Side-chain changes in a minibinder against YgiN

The target is the quinol monooxygenase YgiN from Weissella soli: MSSIMYLIETTVKEENKAAALELIDRLVESTKKEAGAVDYHWSINGDKINIIEHYADNVATKLHLDGFAVNFGEDFSNLFDVHSCTVYGDPNAEVKEILDGFGAVYMTTVNGFVNSK

The starting design is a 63-residue minibinder: NKEELKEELEKAGSDLEALKKVAKKLKDPFYRMMILIIIEYALEEGTDSSPLIRRLILKAINQ

Structure prediction before any mutation:
């Protein structure tokens, strides 16, 4: 299975919320342009902001992670506190090294499907 | 130790390989990996990102 999906769980302090929402808009617009970005979804409940991400393969995942770090990483680190990263898929060694650096926990796929569009 | 890392950061200057060695010693895993990605990108592209990298490392040392 080539799809790599992950859930990022964060909190955002109230004083940072307006800036965080603006950064989310920029991140969505940038990620939407990535050919292998399948789903990129930010959701909020109080001070919790979670991100559900889905990339077509290892190349697409690496492209996103590199672009995120280079273009948005500083602003993201100033605004969000990341608490967990849960990965669904079997990333290659290169992608796994990056996700391990972010403290990822890996869930091995048992069964599932992705609808073609 | 924060003071030792700050001294190493000063000694590294703008040398990306030296900055990489400092970044690997950072304790915060999110900052560490983000900064290492930026360093590898700069090395591959030949981009002078040392001011950004130095700023991020210092922020990570101070938390």
């Amino acid at each position: 299975m080539s799809s790599i999906m992950y859930l990022i769980e964060t909190t955002v302090k109230e004083e940072n919320k307006a800036a965080a929402l603006e950064l989310i808009d920029r991140l969505v617009e940038s990620t939407k342009k990535e050919a292998g970005a399948v789903d990129y979804h930010w959701s909020i409940n109080g001070d919790k902001i979670n991100i559900i991400e889905h990339y077509a393969d290892n190349v697409a995942t690496k492209l996103h992670l590199d672009g995120f770090a280079v273009n948005f990483g500083e602003d993201f680190s100033n605004l969000f506190d990341v608490h967990s990263c849960t990965v669904y898929g079997d990333p290659n060694a290169e992608v796994k090294e990056i996700l391990d650096g972010f403290g990822a926990v890996y869930m091995t796929t048992v069964n599932g499907f992705v609808n073609s569009k | 130790n924060k003071e030792e890392l700050k001294e190493e950061l000063e000694k590294a200057g703008s040398d990306l390989e030296a900055l990489k060695k400092v970044a690997k010693k950072l304790k915060d895993p999110f900052y560490r990996m983000m900064i290492l990605i930026i360093i590898e990108y700069a090395l591959e592209e030949g981009t002078d990102s040392s001011p950004l990298i130095r700023r991020l490392i210092l922020k990570a040392i101070n938390q």

The site is a largely helical surface of the target, with hydrophobic residues such as F68, A69, V70, F76, I98 and F102 alongside polar D66, E74, S77 and N78. Binder helix 3 covers the hydrophobic patch, while helix 4 meets target E74 and N78. All structures here are modeled, and every effect on binding is an estimate that no experiment has tested.

Each candidate carries mutations in the binder and is compared with the incumbent, the best design so far.

1. P29L with F30Y is predicted to bind far worse. In the incumbent, loop residue P29 grazes target G101, while F30 on helix 3 nestles among target F68, F76, V82 and F102. The candidate cannot be placed reliably on the target. A hydroxyl may be unwelcome among these nonpolar groups, but either mutation could be responsible.

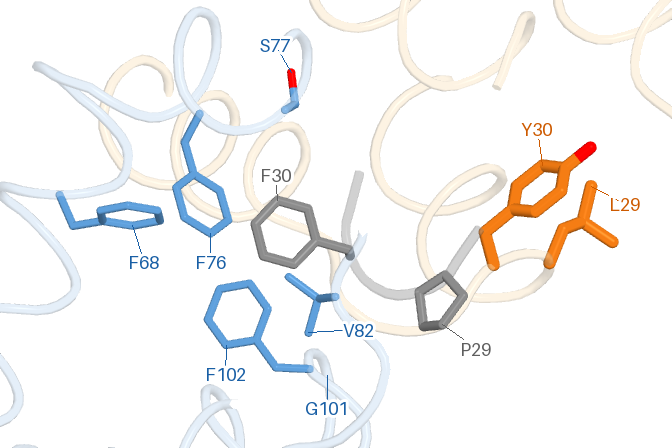
F30Y and P29L are overlaid on the earlier pose near target F68, F76, V82 and F102, with old side chains gray, new ones orange and target residues blue. These views use one predicted model apiece and draw its polar contacts as dashes; the text goes by what most predictions agree on, which may be fewer bonds.

2. M33T leaves predicted binding essentially unchanged. On helix 3, threonine keeps methionine's packing against target I98, G101 and F102 and adds a hydrogen bond to the G101 backbone, while binder F30 picks up target S77. Extra contacts need not bring a net gain, and the starting design remains the incumbent.

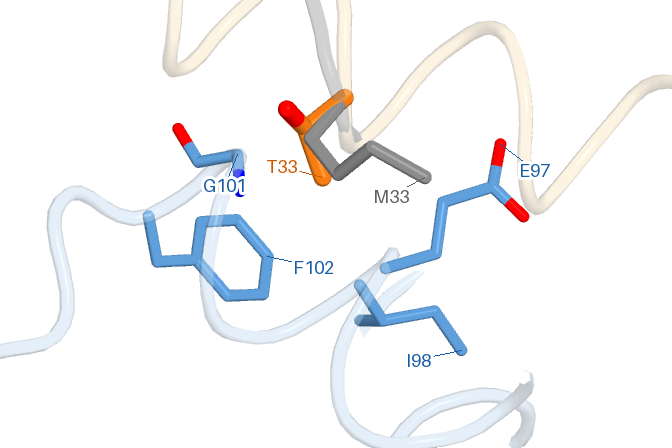
M33T is shown beside target E97, I98, G101 and F102.

3. With S49L, predicted binding is improved. The loop serine has no lasting contact with the target, whereas leucine reaches target V70, plausibly extending the hydrophobic interface. Binder I37 also gains target I98, and binder Y41 gains target D66. This candidate becomes the incumbent.

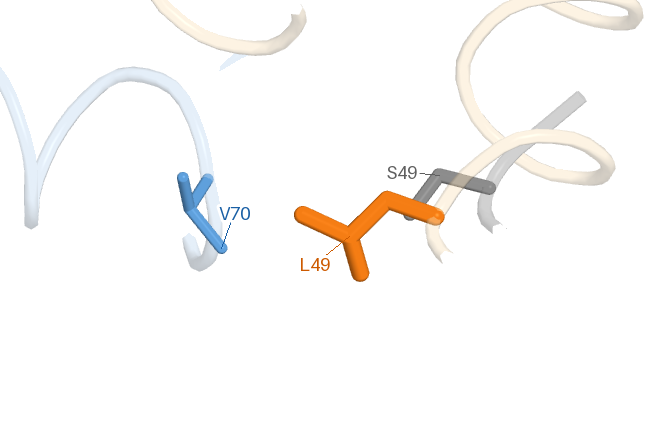
S49L is shown with target V70.

4. I37Y sharply reduces predicted binding. The isoleucine on helix 3 fits among target D66, A69, I98 and F102, and with tyrosine no dependable binding arrangement emerges. The larger ring probably asks for more room than this space offers, and I37 stays.

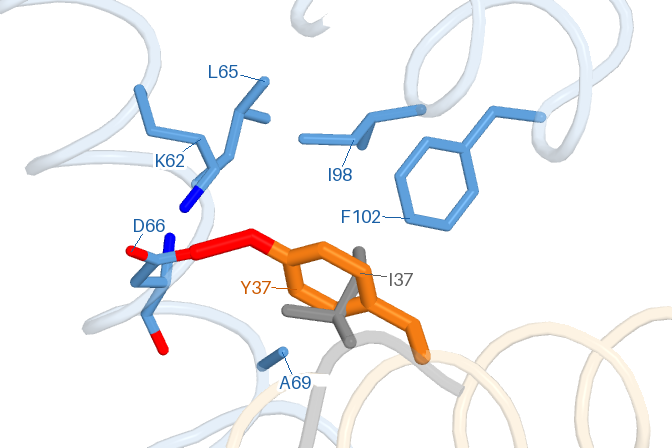
I37Y appears among target K62, L65, D66, A69, I98 and F102.

5. The I38L candidate is predicted to bind worse and is set aside. Both isomers rest against target A69 and V70 from helix 3, so the contacts do not explain the loss. Branching close to the backbone, which leucine lacks, may suit this spot.

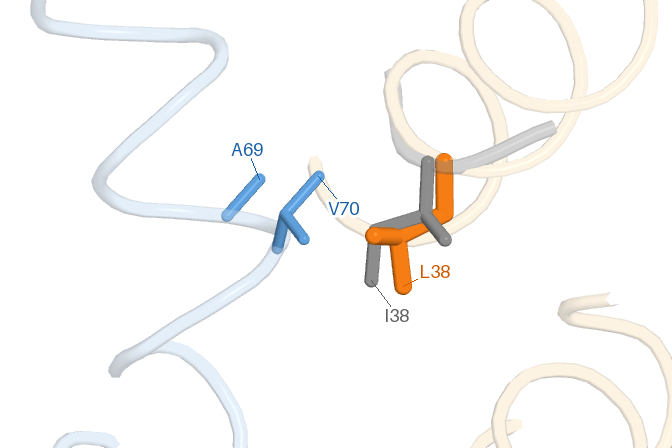
I38L is drawn next to target A69 and V70.

6. F30Y, now alone, greatly reduces predicted binding. The incumbent's phenylalanine lies against target F76 and F102, whereas the tyrosine variant has no convincing placement. Only a hydroxyl separates the two, suggesting that this pocket tolerates the added polarity or length poorly. F30Y could thus suffice to explain the first candidate's result.

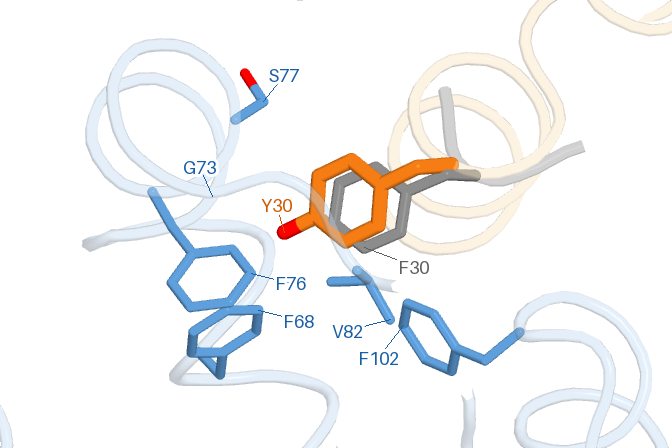
F30Y is shown with target F68, F76, S77, V82 and F102.

7. For R55A with L56D, predicted binding is much reduced. Both original residues meet target E74 from helix 4, R55 through a salt bridge and L56 through packing. The candidate's position on the target is uncertain. Removing a positive charge and adding a negative one near a glutamate is likely unfavorable, though the two effects cannot be separated.

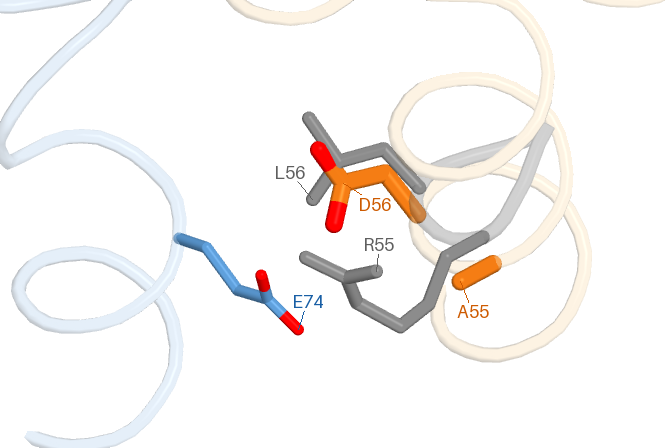
R55A and L56D are shown with target E74.

8. Combining P29E, F30I, M33Q and I38Q gives a candidate predicted to bind far worse. It removes the ring that meets target F76 and F102, puts polar amides where side chains cover target I98 and V70, and adds charge to the loop near target G101. No trustworthy complex results. Lost hydrophobic packing is a reasonable explanation, without singling out any mutation.

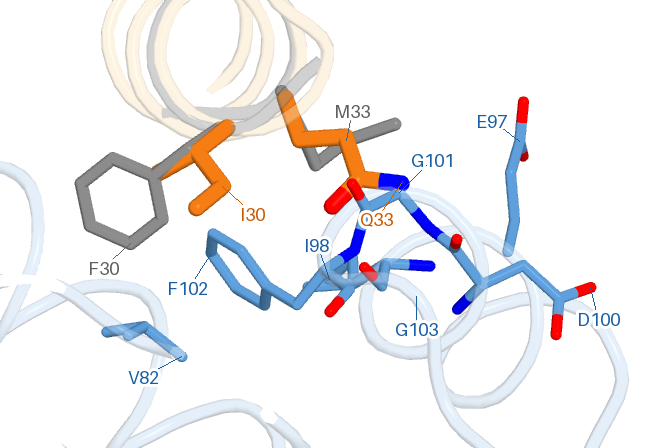
F30I and M33Q are superimposed on the earlier pose near target V82, I98, G101 and F102.

9. M34Y, L49T, L52F and R55K together reduce predicted binding steeply. In the incumbent, M34 on helix 3 lies over target A69 and G73, L49 covers target V70, L52 on helix 4 brushes target V70 and E74, and R55 pairs with that glutamate. Aromatic rings may crowd this surface, but the candidate's placement is too uncertain to tell.

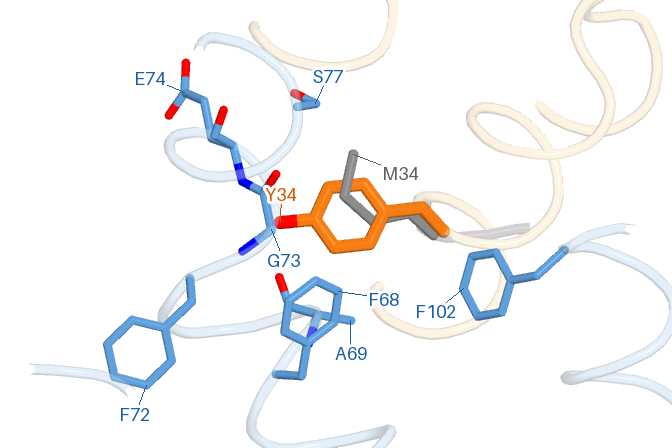
M34Y is overlaid on the earlier pose beside target F68, A69, G73 and F102.

10. F30M with R55K is predicted to bind worse. Methionine stays hydrophobic and lysine stays positive, yet the candidate finds no well-defined position. The ring's fit against target F76 and F102, or arginine's reach toward target E74, may matter beyond chemical class. The S49L design remains the incumbent.

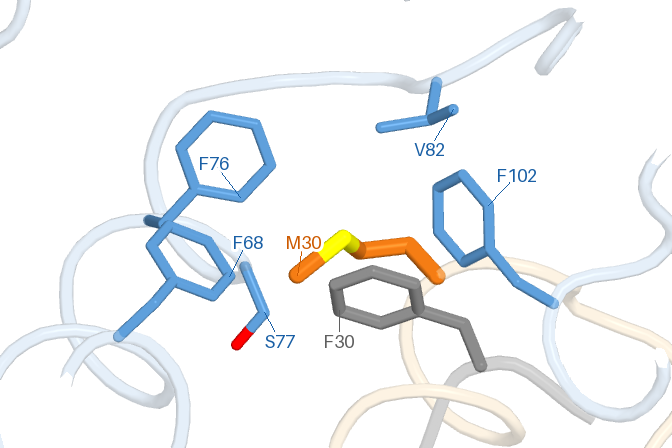
F30M appears with target F68, F76, S77, V82 and F102.

11. K11E with M33T greatly improves predicted binding. T33 again packs against target I98, G101 and F102 and hydrogen-bonds to the G101 backbone. Position 11, on binder helix 1, has no persistent target contact before or after. Since M33T alone is neutral in the starting design, the contacts leave this gain unexplained. The charge reversal, or the presence of L49, may contribute. Both mutations carry forward.

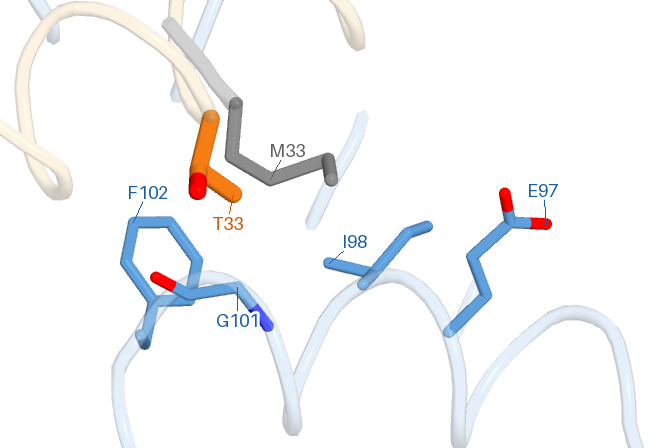
M33T is drawn with target E97, I98, G101 and F102.

12. With I38V, Y41S, E44R and R55N, predicted binding is strongly reduced. V38 still meets target A69 and V70, but further along helix 3, S41 only skims V70 where tyrosine covered both it and target D66. Position 44 trades a like-charge neighbor, target E94, for another, target K62, and gains a salt bridge to D66. N55 replaces the salt bridge to target E74 with a hydrogen bond. The losses at 41 and 55 plausibly outweigh the new ion pair, and none of these mutations is kept.

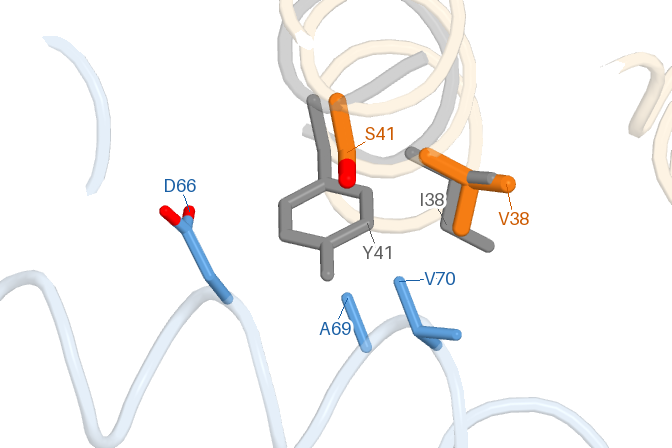
I38V and Y41S are shown near target D66, A69 and V70.

13. The candidate bearing P29N, M34H, I37M and Y41V is predicted to bind much worse. Besides altering the loop, it reshapes the face of helix 3 that covers target D66, A69, V70, G73, I98 and F102. That fit is probably disrupted, although without a reliable model of the complex the cause stays open.

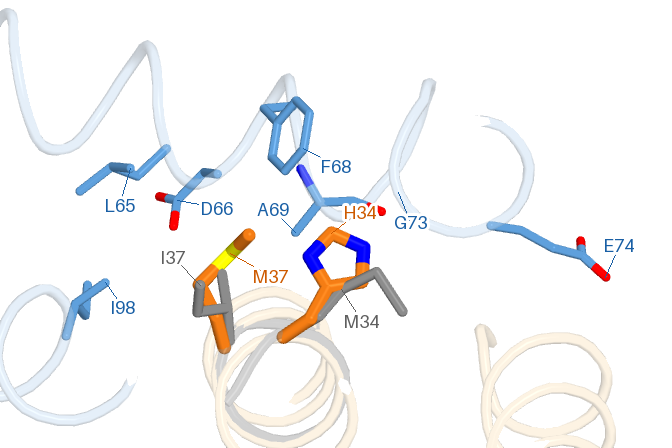
M34H and I37M are superimposed on the earlier pose near target D66, A69, G73 and I98.

14. I37Y, applied to the present incumbent, again reduces predicted binding sharply. Tyrosine keeps target A69 and I98, gives up F102, and reaches L65 and D66, hydrogen-bonding to the latter's backbone and side chain. Binder Y31 gains a hydrogen bond to target N78 and binder M34 gains target F102, but binder F30 loses target F68 and binder I38 loses target V70. The bulky ring seems to disturb neighboring packing more than its hydrogen bonds repay.

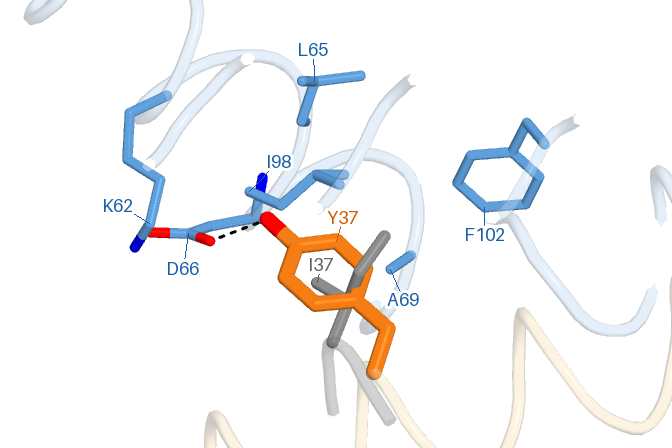
I37Y is drawn among target K62, L65, D66, A69, I98 and F102.

15. Y31L with I37V is predicted to bind better. On helix 3, L31 only brushes target S77, where tyrosine packed, and V37 keeps target A69 and I98 but loses F102. Binder F30 also loses target S77, and binder K59 loses its salt bridge to target E74. These contacts do not account for the gain, though smaller side chains may let the helix settle more comfortably. Both mutations join the incumbent.

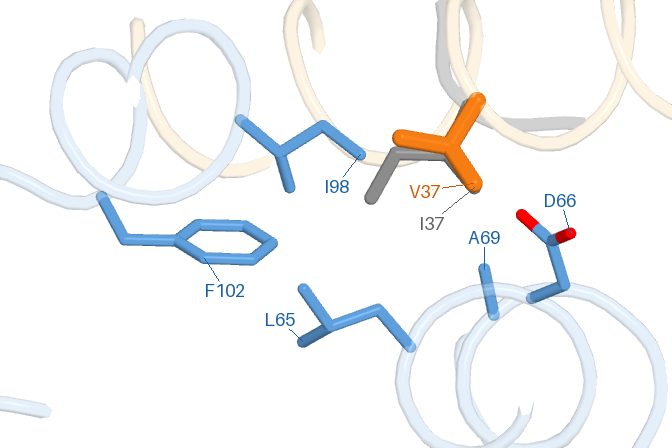
I37V is shown with target L65, D66, A69, I98 and F102.

16. P29G, I35A, I38V and A60G together improve predicted binding. G29 grazes target G101 as proline did, and V38 retains target A69 and V70. Positions 35 on helix 3 and 60 on helix 4 make no sustained target contact in either form. Binder M34 gains target F68 and F102, while binder F30 regains target S77 and loses V82. This suggests a subtle reseating of helix 3 that cannot be credited to one mutation. All four are kept.

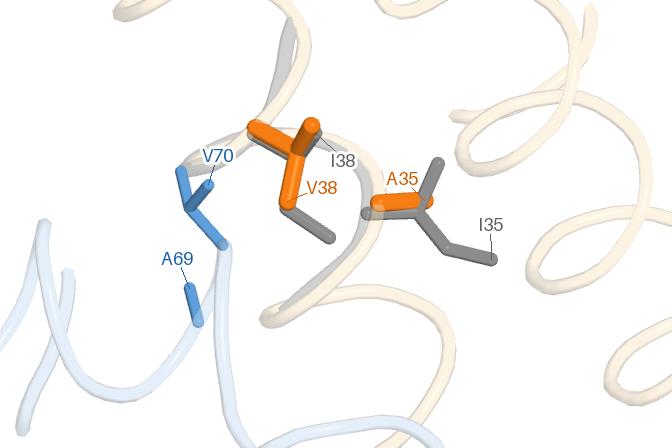
I38V and I35A are shown with target A69 and V70.

This last candidate is the best overall and is predicted to bind far better than the start. It carries K11E, P29G, Y31L, M33T, I35A, I37V, I38V, S49L and A60G.

Its sequence is: NKEELKEELEEAGSDLEALKKVAKKLKDGFLRTMALVVIEYALEEGTDLSPLIRRLILKGINQ

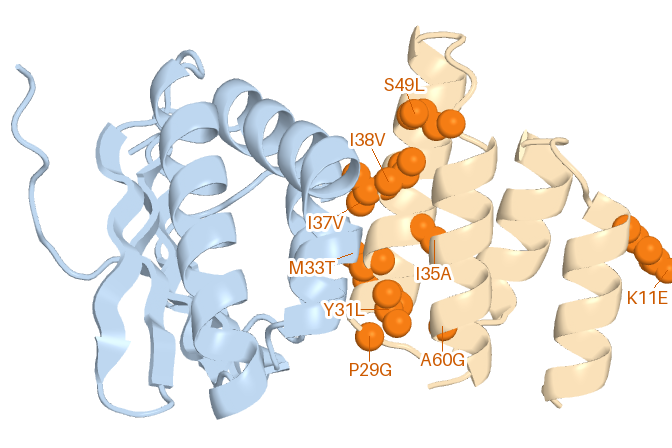
The final complex shows the target in pale blue and the binder in pale orange, with side chains that differ from the start as orange spheres.

Against this target, the predictions favor a compact, mostly hydrophobic face on binder helix 3. It has phenylalanine at 30 against target F68, F76 and F102, and methionine at 34 over target F68, A69, G73 and F102. Small beta-branched residues complete it: threonine at 33 bonding to the target G101 backbone, and valines at 37 and 38 against target A69, I98 and V70. Around this core, the favored design covers target V70 with Y41, L49 and L52, and meets target E74 with nonpolar L56 and positive R55 and K59.

The predictions argue most directly against tyrosine at binder positions 30 or 37 and leucine at 38. Less certainly, because these mutations come in groups, they disfavor rings at 34, a small residue at 41, glutamines in the hydrophobic face, and removing positive charge or adding negative charge beside target E74.